Substitutions in a nanobody against a GCN5-related N-acetyltransferase

The target was a GCN5-related N-acetyltransferase from Bacteroidota.

Target sequence: MIRIQTYRPEYCQGIIDLILPIQQIEFQVPITLEDQPDLLQIPAVYQHGNGNFWVATNAENRVVGTIAFIGFGGNRVALRKMFVAADYRGKTYGLAQKLMDLSLDWCHEKQIESIWLGTIPRLEAAVRFYQKNGFDEVAAENLPLEFPRMPVDTLFFCKTV

Starting nanobody, numbered sequentially along the chain: QVQLQESGGGLVQAGGSLRLSCAASGYTSSIRVTGWYRQAPGKEREFVAAIIADGDLYYADSVKGRFTISRDNAKNTVYLQMNSLKPEDTAVYYCAALSFGRGYMRFYWGQGTQVTVSS

Predicted starting complex, target first:
């Protein structure tokens, strides 16, 4: 049984234990916790205004999935930190879709008008997932100036909600 | 670019007080969050306190009631007032800033300042 709930401080270490190995081992990105101080202050970075951070846990309280929003003005949010543990991916659990659906419910509740994201083209499963969920590609020059773009991202999407 | 410079660390007896300063320079208008972190020898860096551009304040449970974060926008400086210091507060204290400058999300760290609390 997988539960999805908003971030609480007790999940901080579990989130780190999920995200860093995916970044460092699976994606082979040499990123450290010091490069991501937002993971140490999730309430201040994510959980105010239109933003939030959600955590999926299994029956043993292991963090197996995340999704987050950062508000950046104009009833717009940036989608961040979407991760699913390898053993919880695929149609059996539908966890990525459950996280996305819950975040869309938040958008309706908060009257968020659009979701924006950046990614890299080699993450093909993520790109297909965003397209399936109604995200359309946007040229980098058409990003809002306020969008909190990561330097490594070269592919961008927007969904009108 | 944002540069952060911490000051105000030092040696203090338990029960004493110190005030840390984090002066920001460069493209400071884009800073969304400024925070303090600390790292004791052999331990992971941990969150202490943060102030958001809109003025909201956040504190770790271990420092609530003893530490106060504040900001002087005219000086582009964030302060950490540390009262009722305990030996377990001994650490290198780091300032960090999250910036949305020019359409980019970037994190910046200061060099750190040592705080030592003797019993």
């Amino acid at each position: 049984m997988i539960r999805i709930q908003t971030y609480r401080p007790e999940y901080c270490q579990g989130i780190i234990d999920l995200i860093l190995p995916i970044q460092q081992i699976e994606f082979q990105v040499p990123i450290t916790l010091e490069d991501q101080p937002d993971l140490l202050q999730i309430p201040a970075v994510y959980q105010h205004g239109n933003g939030n951070f959600w955590v999926a846990t299994n029956a043993e309280n292991r963090v197996v999935g995340t999704i987050a929003f950062i508000g950046f003005g104009g009833n717009r949010v940036a989608l961040r930190k979407m991760f699913v543990a390898a053993d919880y991916r695929g149609k059996t659990y539908g966890l990525a879709q459950k996280l996305m659906d819950l975040s869309l419910d938040w958008c309706h509740e908060k009257q968020i008008e659009s979701i924006w994201l950046g990614t890299i083209p080699r993450l093909e499963a993520a790109v297909r997932f965003y397209q399936k969920n109604g995200f359309d590609e946007v040229a980098a020059e058409n990003l809002p100036l306020e969008f909190p773009r990561m330097p490594v991202d070269t592919l961008f999407f927007c969904k009108t909600v | 670019q944002v540069q952060l410079q911490e000051s105000g660390g030092g040696l203090v007896q338990a029960g004493g007080s110190l005030r840390l300063s984090c002066a920001a320079s460069g493209y400071t208008s884009s800073i969304r969050v400024t925070g303090w972190y600390r790292q004791a020898p052999g331990k992971e860096r941990e969150f202490v306190a943060a102030i958001i551009a809109d003025g909201d304040l956040y504190y770790a449970d271990s420092v609530k009631g003893r530490f106060t974060i504040s900001r002087d926008n005219a000086k582009n400086t964030v302060y950490l007032q540390m009262n009722s210091l305990k030996p377990e507060d001994t650490a290198v204290y780091y300032c960090a800033a999250l910036s949305f400058g020019r359409g980019y999300m970037r994190f910046y760290w200061g060099q750190g300042t040592q705080v030592t609390v003797s019993s």

All structures and outcomes here were predicted computationally, and none was tested by experiment.

The first step, F100→I in the nanobody's CDR3, was predicted to diminish binding. The phenylalanine had rested against target I70 and P148, whereas isoleucine reached only P148, and binder M105 also lost its contact with target M150. The smaller side chain probably left this hydrophobic patch underfilled.

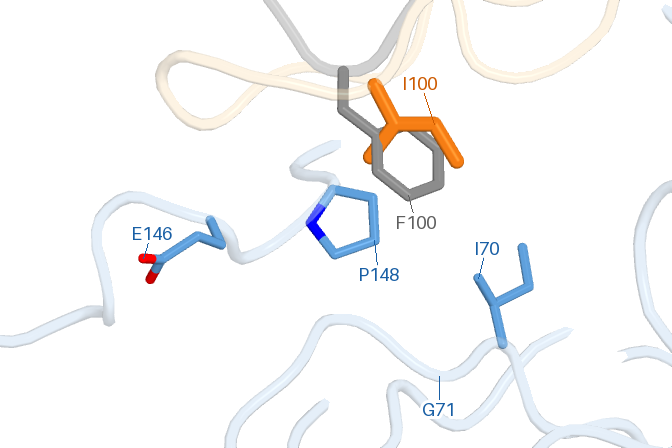
F100→I, with the old side chain in gray, the new one in orange, and target I70, G71, E146 and P148 in blue. Dashes in these pictures mark polar contacts in a single prediction; a bond that most other predictions lack is treated as absent in the text.

V33→A in CDR1 sharply diminished predicted binding. Valine had only grazed target Q41 and A44, yet with alanine the nanobody could not be placed reliably on the target. Such light contacts did not explain so large a loss, though valine may have helped support the surrounding binder surface.

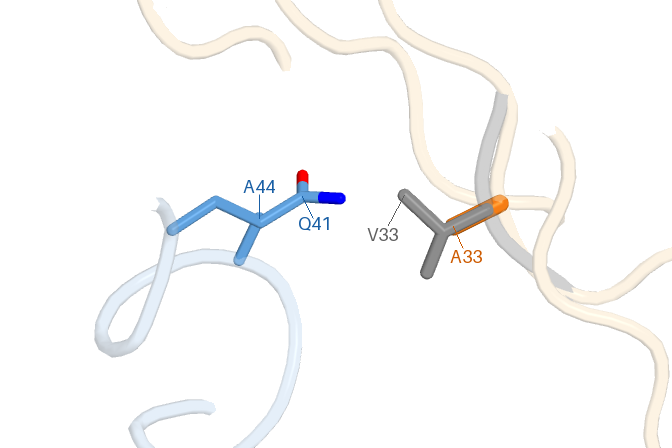
V33→A, overlaid on the earlier design's pose, beside target Q41 and A44.

With G103→Y in CDR3, modelled binding fell steeply. Glycine had formed a backbone-to-backbone hydrogen bond with target R149, and the tyrosine variant had no dependable bound arrangement. A bulky ring may have been hard to accommodate at this point in the loop.

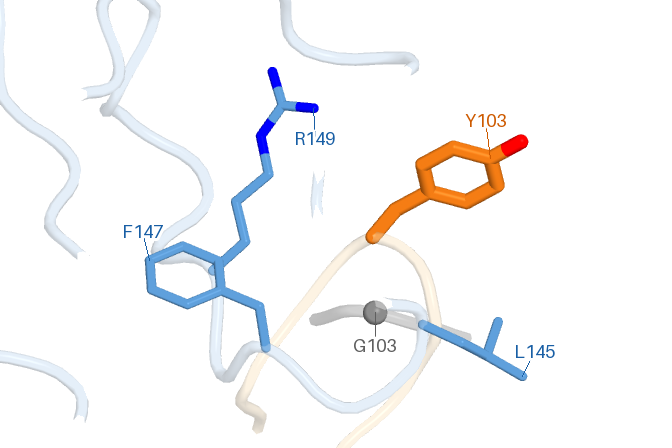
G103→Y near target L145, F147 and R149.

R106→Q, also in CDR3, left predicted binding about the same. Arginine and glutamine each just brushed target P151, suggesting that the positive charge contributed little. The starting sequence remained the working design.

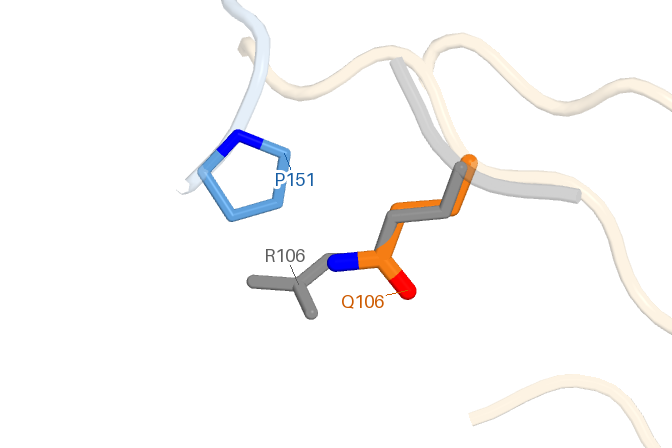
R106→Q beside target P151.

F100→V was predicted to diminish binding greatly. It removed the ring that had covered target I70 and P148, and no trustworthy complex emerged. Valine is smaller than isoleucine and fared worse, consistent with a need for enough bulk to span both target residues.

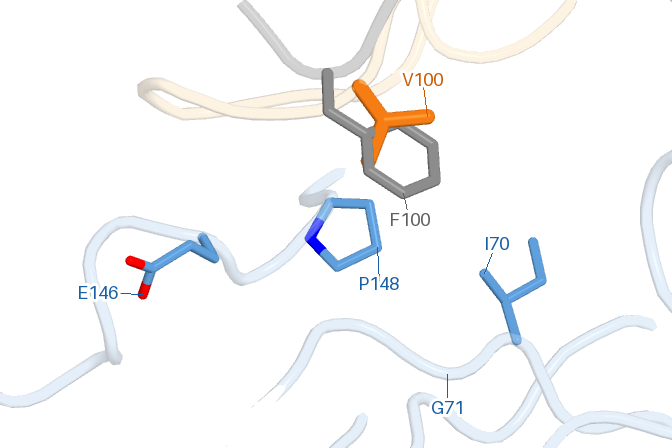
F100→V with target I70, G71, E146 and P148.

F107→W in CDR3 boosted predicted binding and entered the working design. Phenylalanine had lain against target P37 and D38 in a helical stretch. Tryptophan kept both contacts and extended to target V45, so its larger ring system probably buried more nonpolar surface.

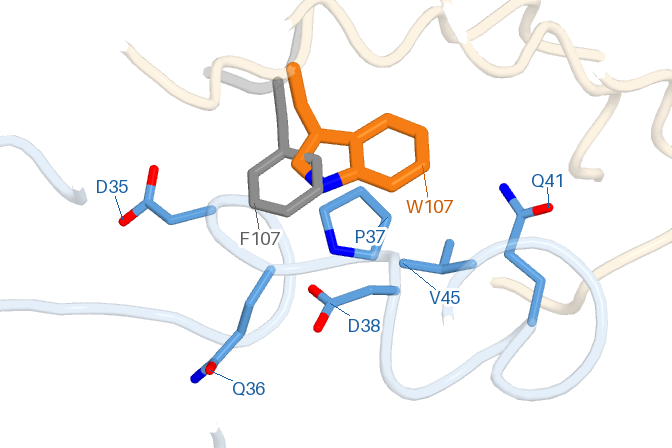
F107→W among target P37, D38, Q41 and V45.

The next step paired M105→L with the reversal W107→F, and computed binding dropped sharply. Leucine kept methionine's backbone hydrogen bond to target R149 and its contacts with P148 and M150, but lost I70. Phenylalanine stayed on target P37 and D38 and touched Q36, but gave up V45. Undoing the previous gain presumably cost something, and the shorter reach of leucine, never tried alone, may have added to it.

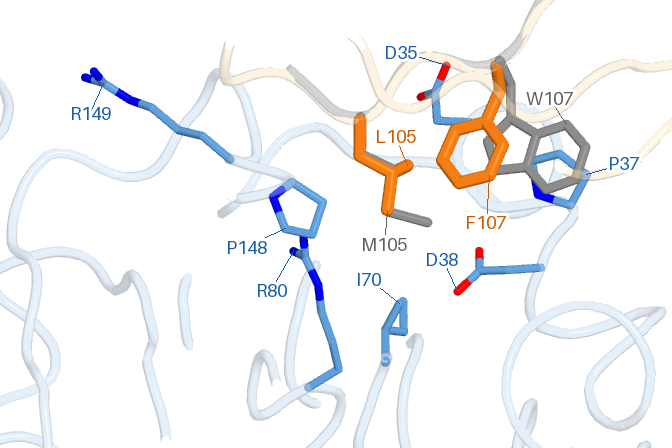
M105→L and W107→F with target P37, D38, I70, P148 and R149.

G103→F was predicted to diminish binding. Glycine's backbone hydrogen bond to target R149 disappeared, leaving only a glancing contact with that residue. As with tyrosine, an aromatic ring seemed to add bulk without finding a useful partner.

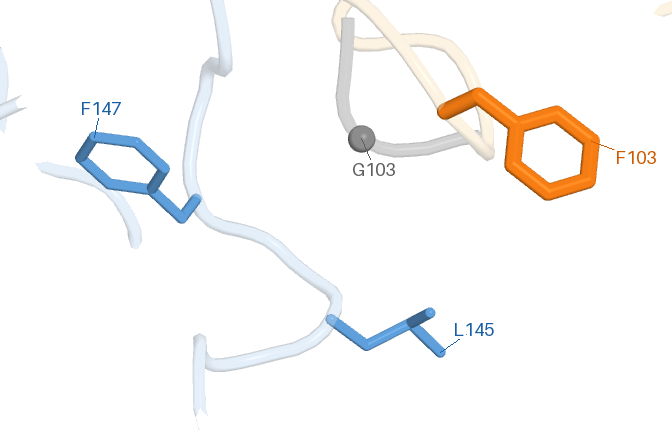
G103→F near target L145 and F147.

Combining I52→D in CDR2 with W107→Y greatly diminished modelled binding. Isoleucine had sat against target A44 and H48, while aspartate hardly reached H48. Tyrosine retained target P37 and D38 but, like phenylalanine, missed V45. Both positions lost nonpolar contact, and this step alone could not apportion the damage.

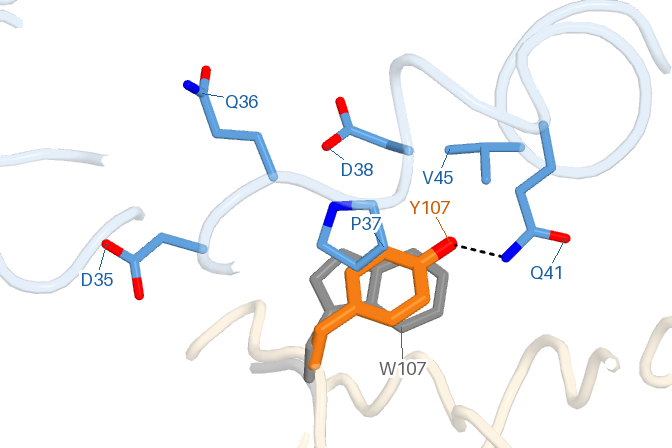
W107→Y among target P37, D38, Q41 and V45.

A large predicted loss of binding followed L98→I in CDR3. Leucine had leaned on target V45, whereas isoleucine only skimmed Q41 and V45. Binder Y104, M105 and W107 also lost their respective contacts with target P151, M150 and V45, although binder D54 gained a hydrogen bond to target H48. Moving the side chain's branch closer to the backbone may have shifted much of CDR3.

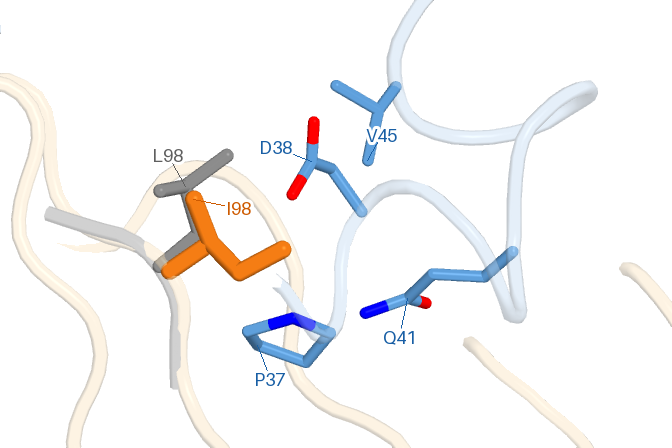
L98→I with target P37, D38, Q41 and V45.

Y58→L in CDR2 and L98→Y, made together, were predicted to diminish binding severely. Binder Y58 had covered target P43 and A44, and binder L98 had met target V45. The variant could not be positioned with confidence. Lost coverage at 58 and crowding at 98 were both plausible causes, but could not be separated.

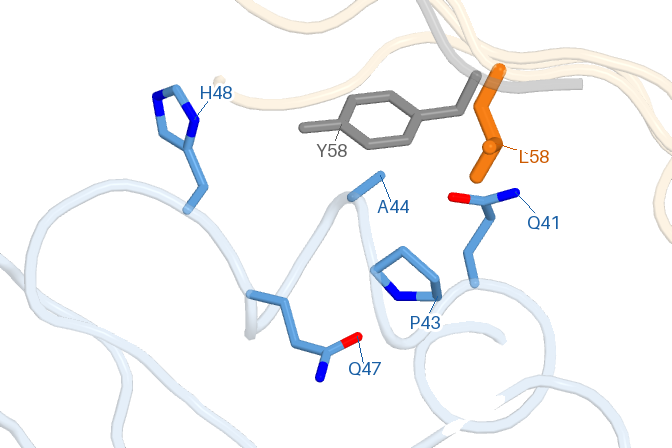
Y58→L beside target P43, A44, Q47 and H48.

Y58→Q strongly diminished computed binding. Glutamine preserved the contacts with target P43 and A44 and added a hydrogen bond to the A44 backbone, while binder D54 settled against target H48 and hydrogen-bonded to it. These gains did not account for the outcome. Possibly a broad ring suited the proline and alanine surface better than a flexible polar chain did.

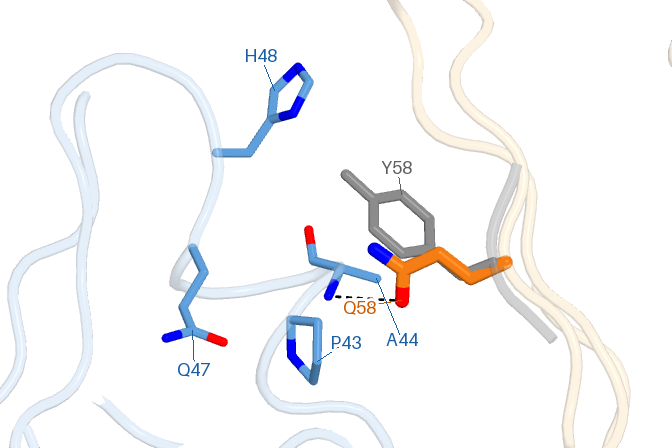
Y58→Q beside target P43, A44, Q47 and H48.

On its own, I52→D was predicted to diminish binding. Isoleucine's contacts with target A44 and H48 vanished, and aspartate found no lasting replacement. The loss was smaller than when W107→Y accompanied it, implying that the tyrosine had also done harm in that pair.

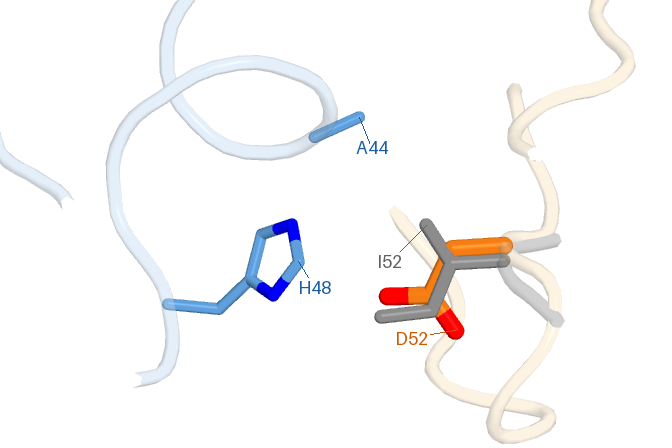
I52→D with target A44 and H48.

G103→E boosted predicted binding and joined W107 in the working design. The contacts offered no clear reason. The backbone hydrogen bond to target R149 gave way to a faint touch, binder L98 left target V45, and binder W109 lost its hydrogen bond to the backbone of target E34. Longer-range attraction between glutamate and the positively charged R149 was one possibility. Since phenylalanine had lost the same bond to R149 with the opposite outcome, the character of the side chain apparently mattered more than that bond.

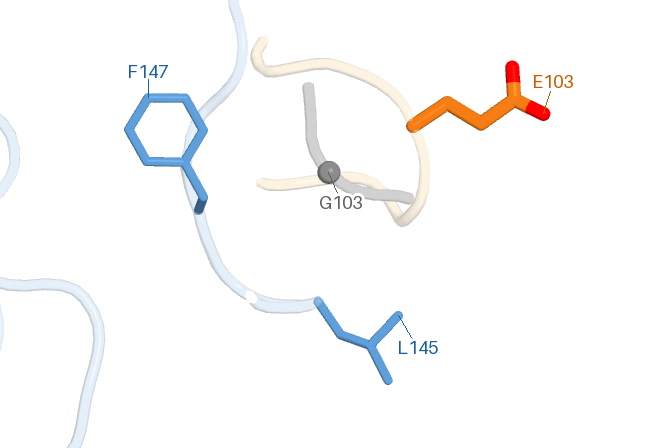
G103→E near target L145 and F147.

I52→N made no appreciable difference to modelled binding and was not kept. Asparagine met target A44 and H48 more lightly than isoleucine had, while binder L98 regained target V45 and binder M105 reached target R80. Those gains may have compensated. Alternatively, aspartate's earlier problem may have been its charge more than the missing isoleucine, though the working design had changed in between.

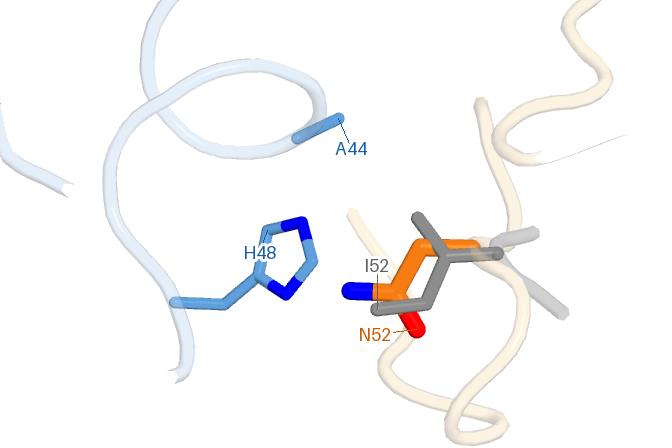
I52→N with target A44 and H48.

V33→L in CDR1 together with Y104→W in CDR3 was predicted to boost binding, and both were kept. In the working design valine had rested on target A44, and leucine extended that contact to V45. Tryptophan lay along target R149, M150 and P151 just as tyrosine had. Leucine's longer reach, tryptophan's broader face or both could have been responsible.

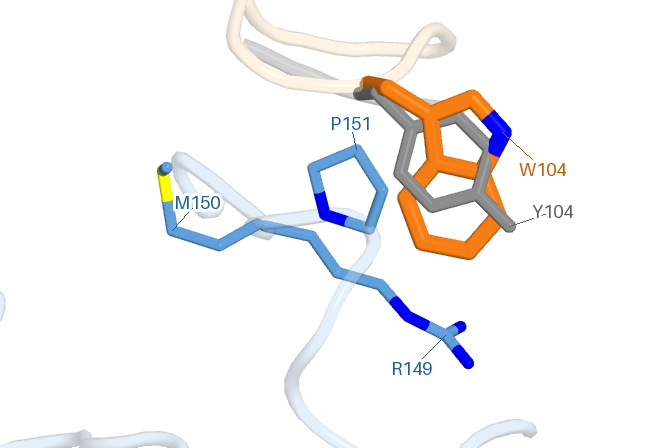
Y104→W along target R149, M150 and P151.

The best design overall carried V33→L, G103→E, Y104→W and F107→W, and was predicted to bind far better than the start, with a confidently modelled interface.

Final sequence: QVQLQESGGGLVQAGGSLRLSCAASGYTSSIRLTGWYRQAPGKEREFVAAIIADGDLYYADSVKGRFTISRDNAKNTVYLQMNSLKPEDTAVYYCAALSFGREWMRWYWGQGTQVTVSS

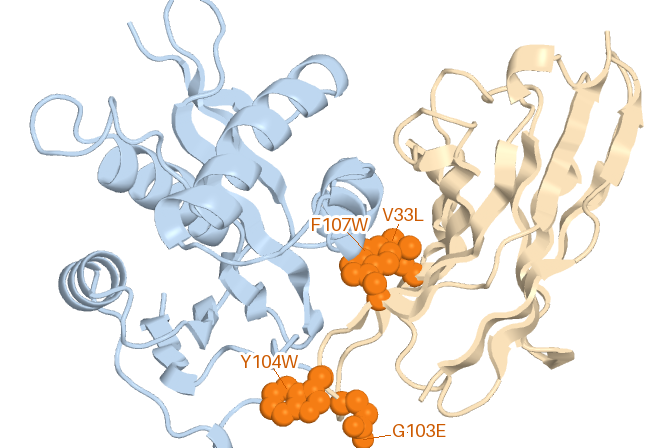
The final complex, with the target in pale blue, the nanobody in pale orange and the substituted side chains as orange spheres.

Taken together, the predictions favored large nonpolar side chains on two parts of the target. On the helical surface from target P37 to V45, they preferred tryptophan at binder position 107, tyrosine at 58 and leucine at 98, and accepted leucine at 33. The binder's framework residues Y37, F47 and W109 also lay there, and its R45 formed a salt bridge with target E34, though none of these was varied. Nearby, binder D54 and D56 hydrogen-bonded to target H48, and binder position 52 took either isoleucine or neutral asparagine.

On target I70 and the loop from P148 to P151, the favored design presented phenylalanine at 100, an aromatic ring at 104 and methionine at 105, whose backbone bonded to target R149. Glutamate was preferred at 103, while 106 tolerated glutamine. The predictions argued against shrinking binder positions 33, 100 or 107, and against an aromatic ring at 103, isoleucine at 98, aspartate at 52 or glutamine at 58, even when the change brought a new hydrogen bond.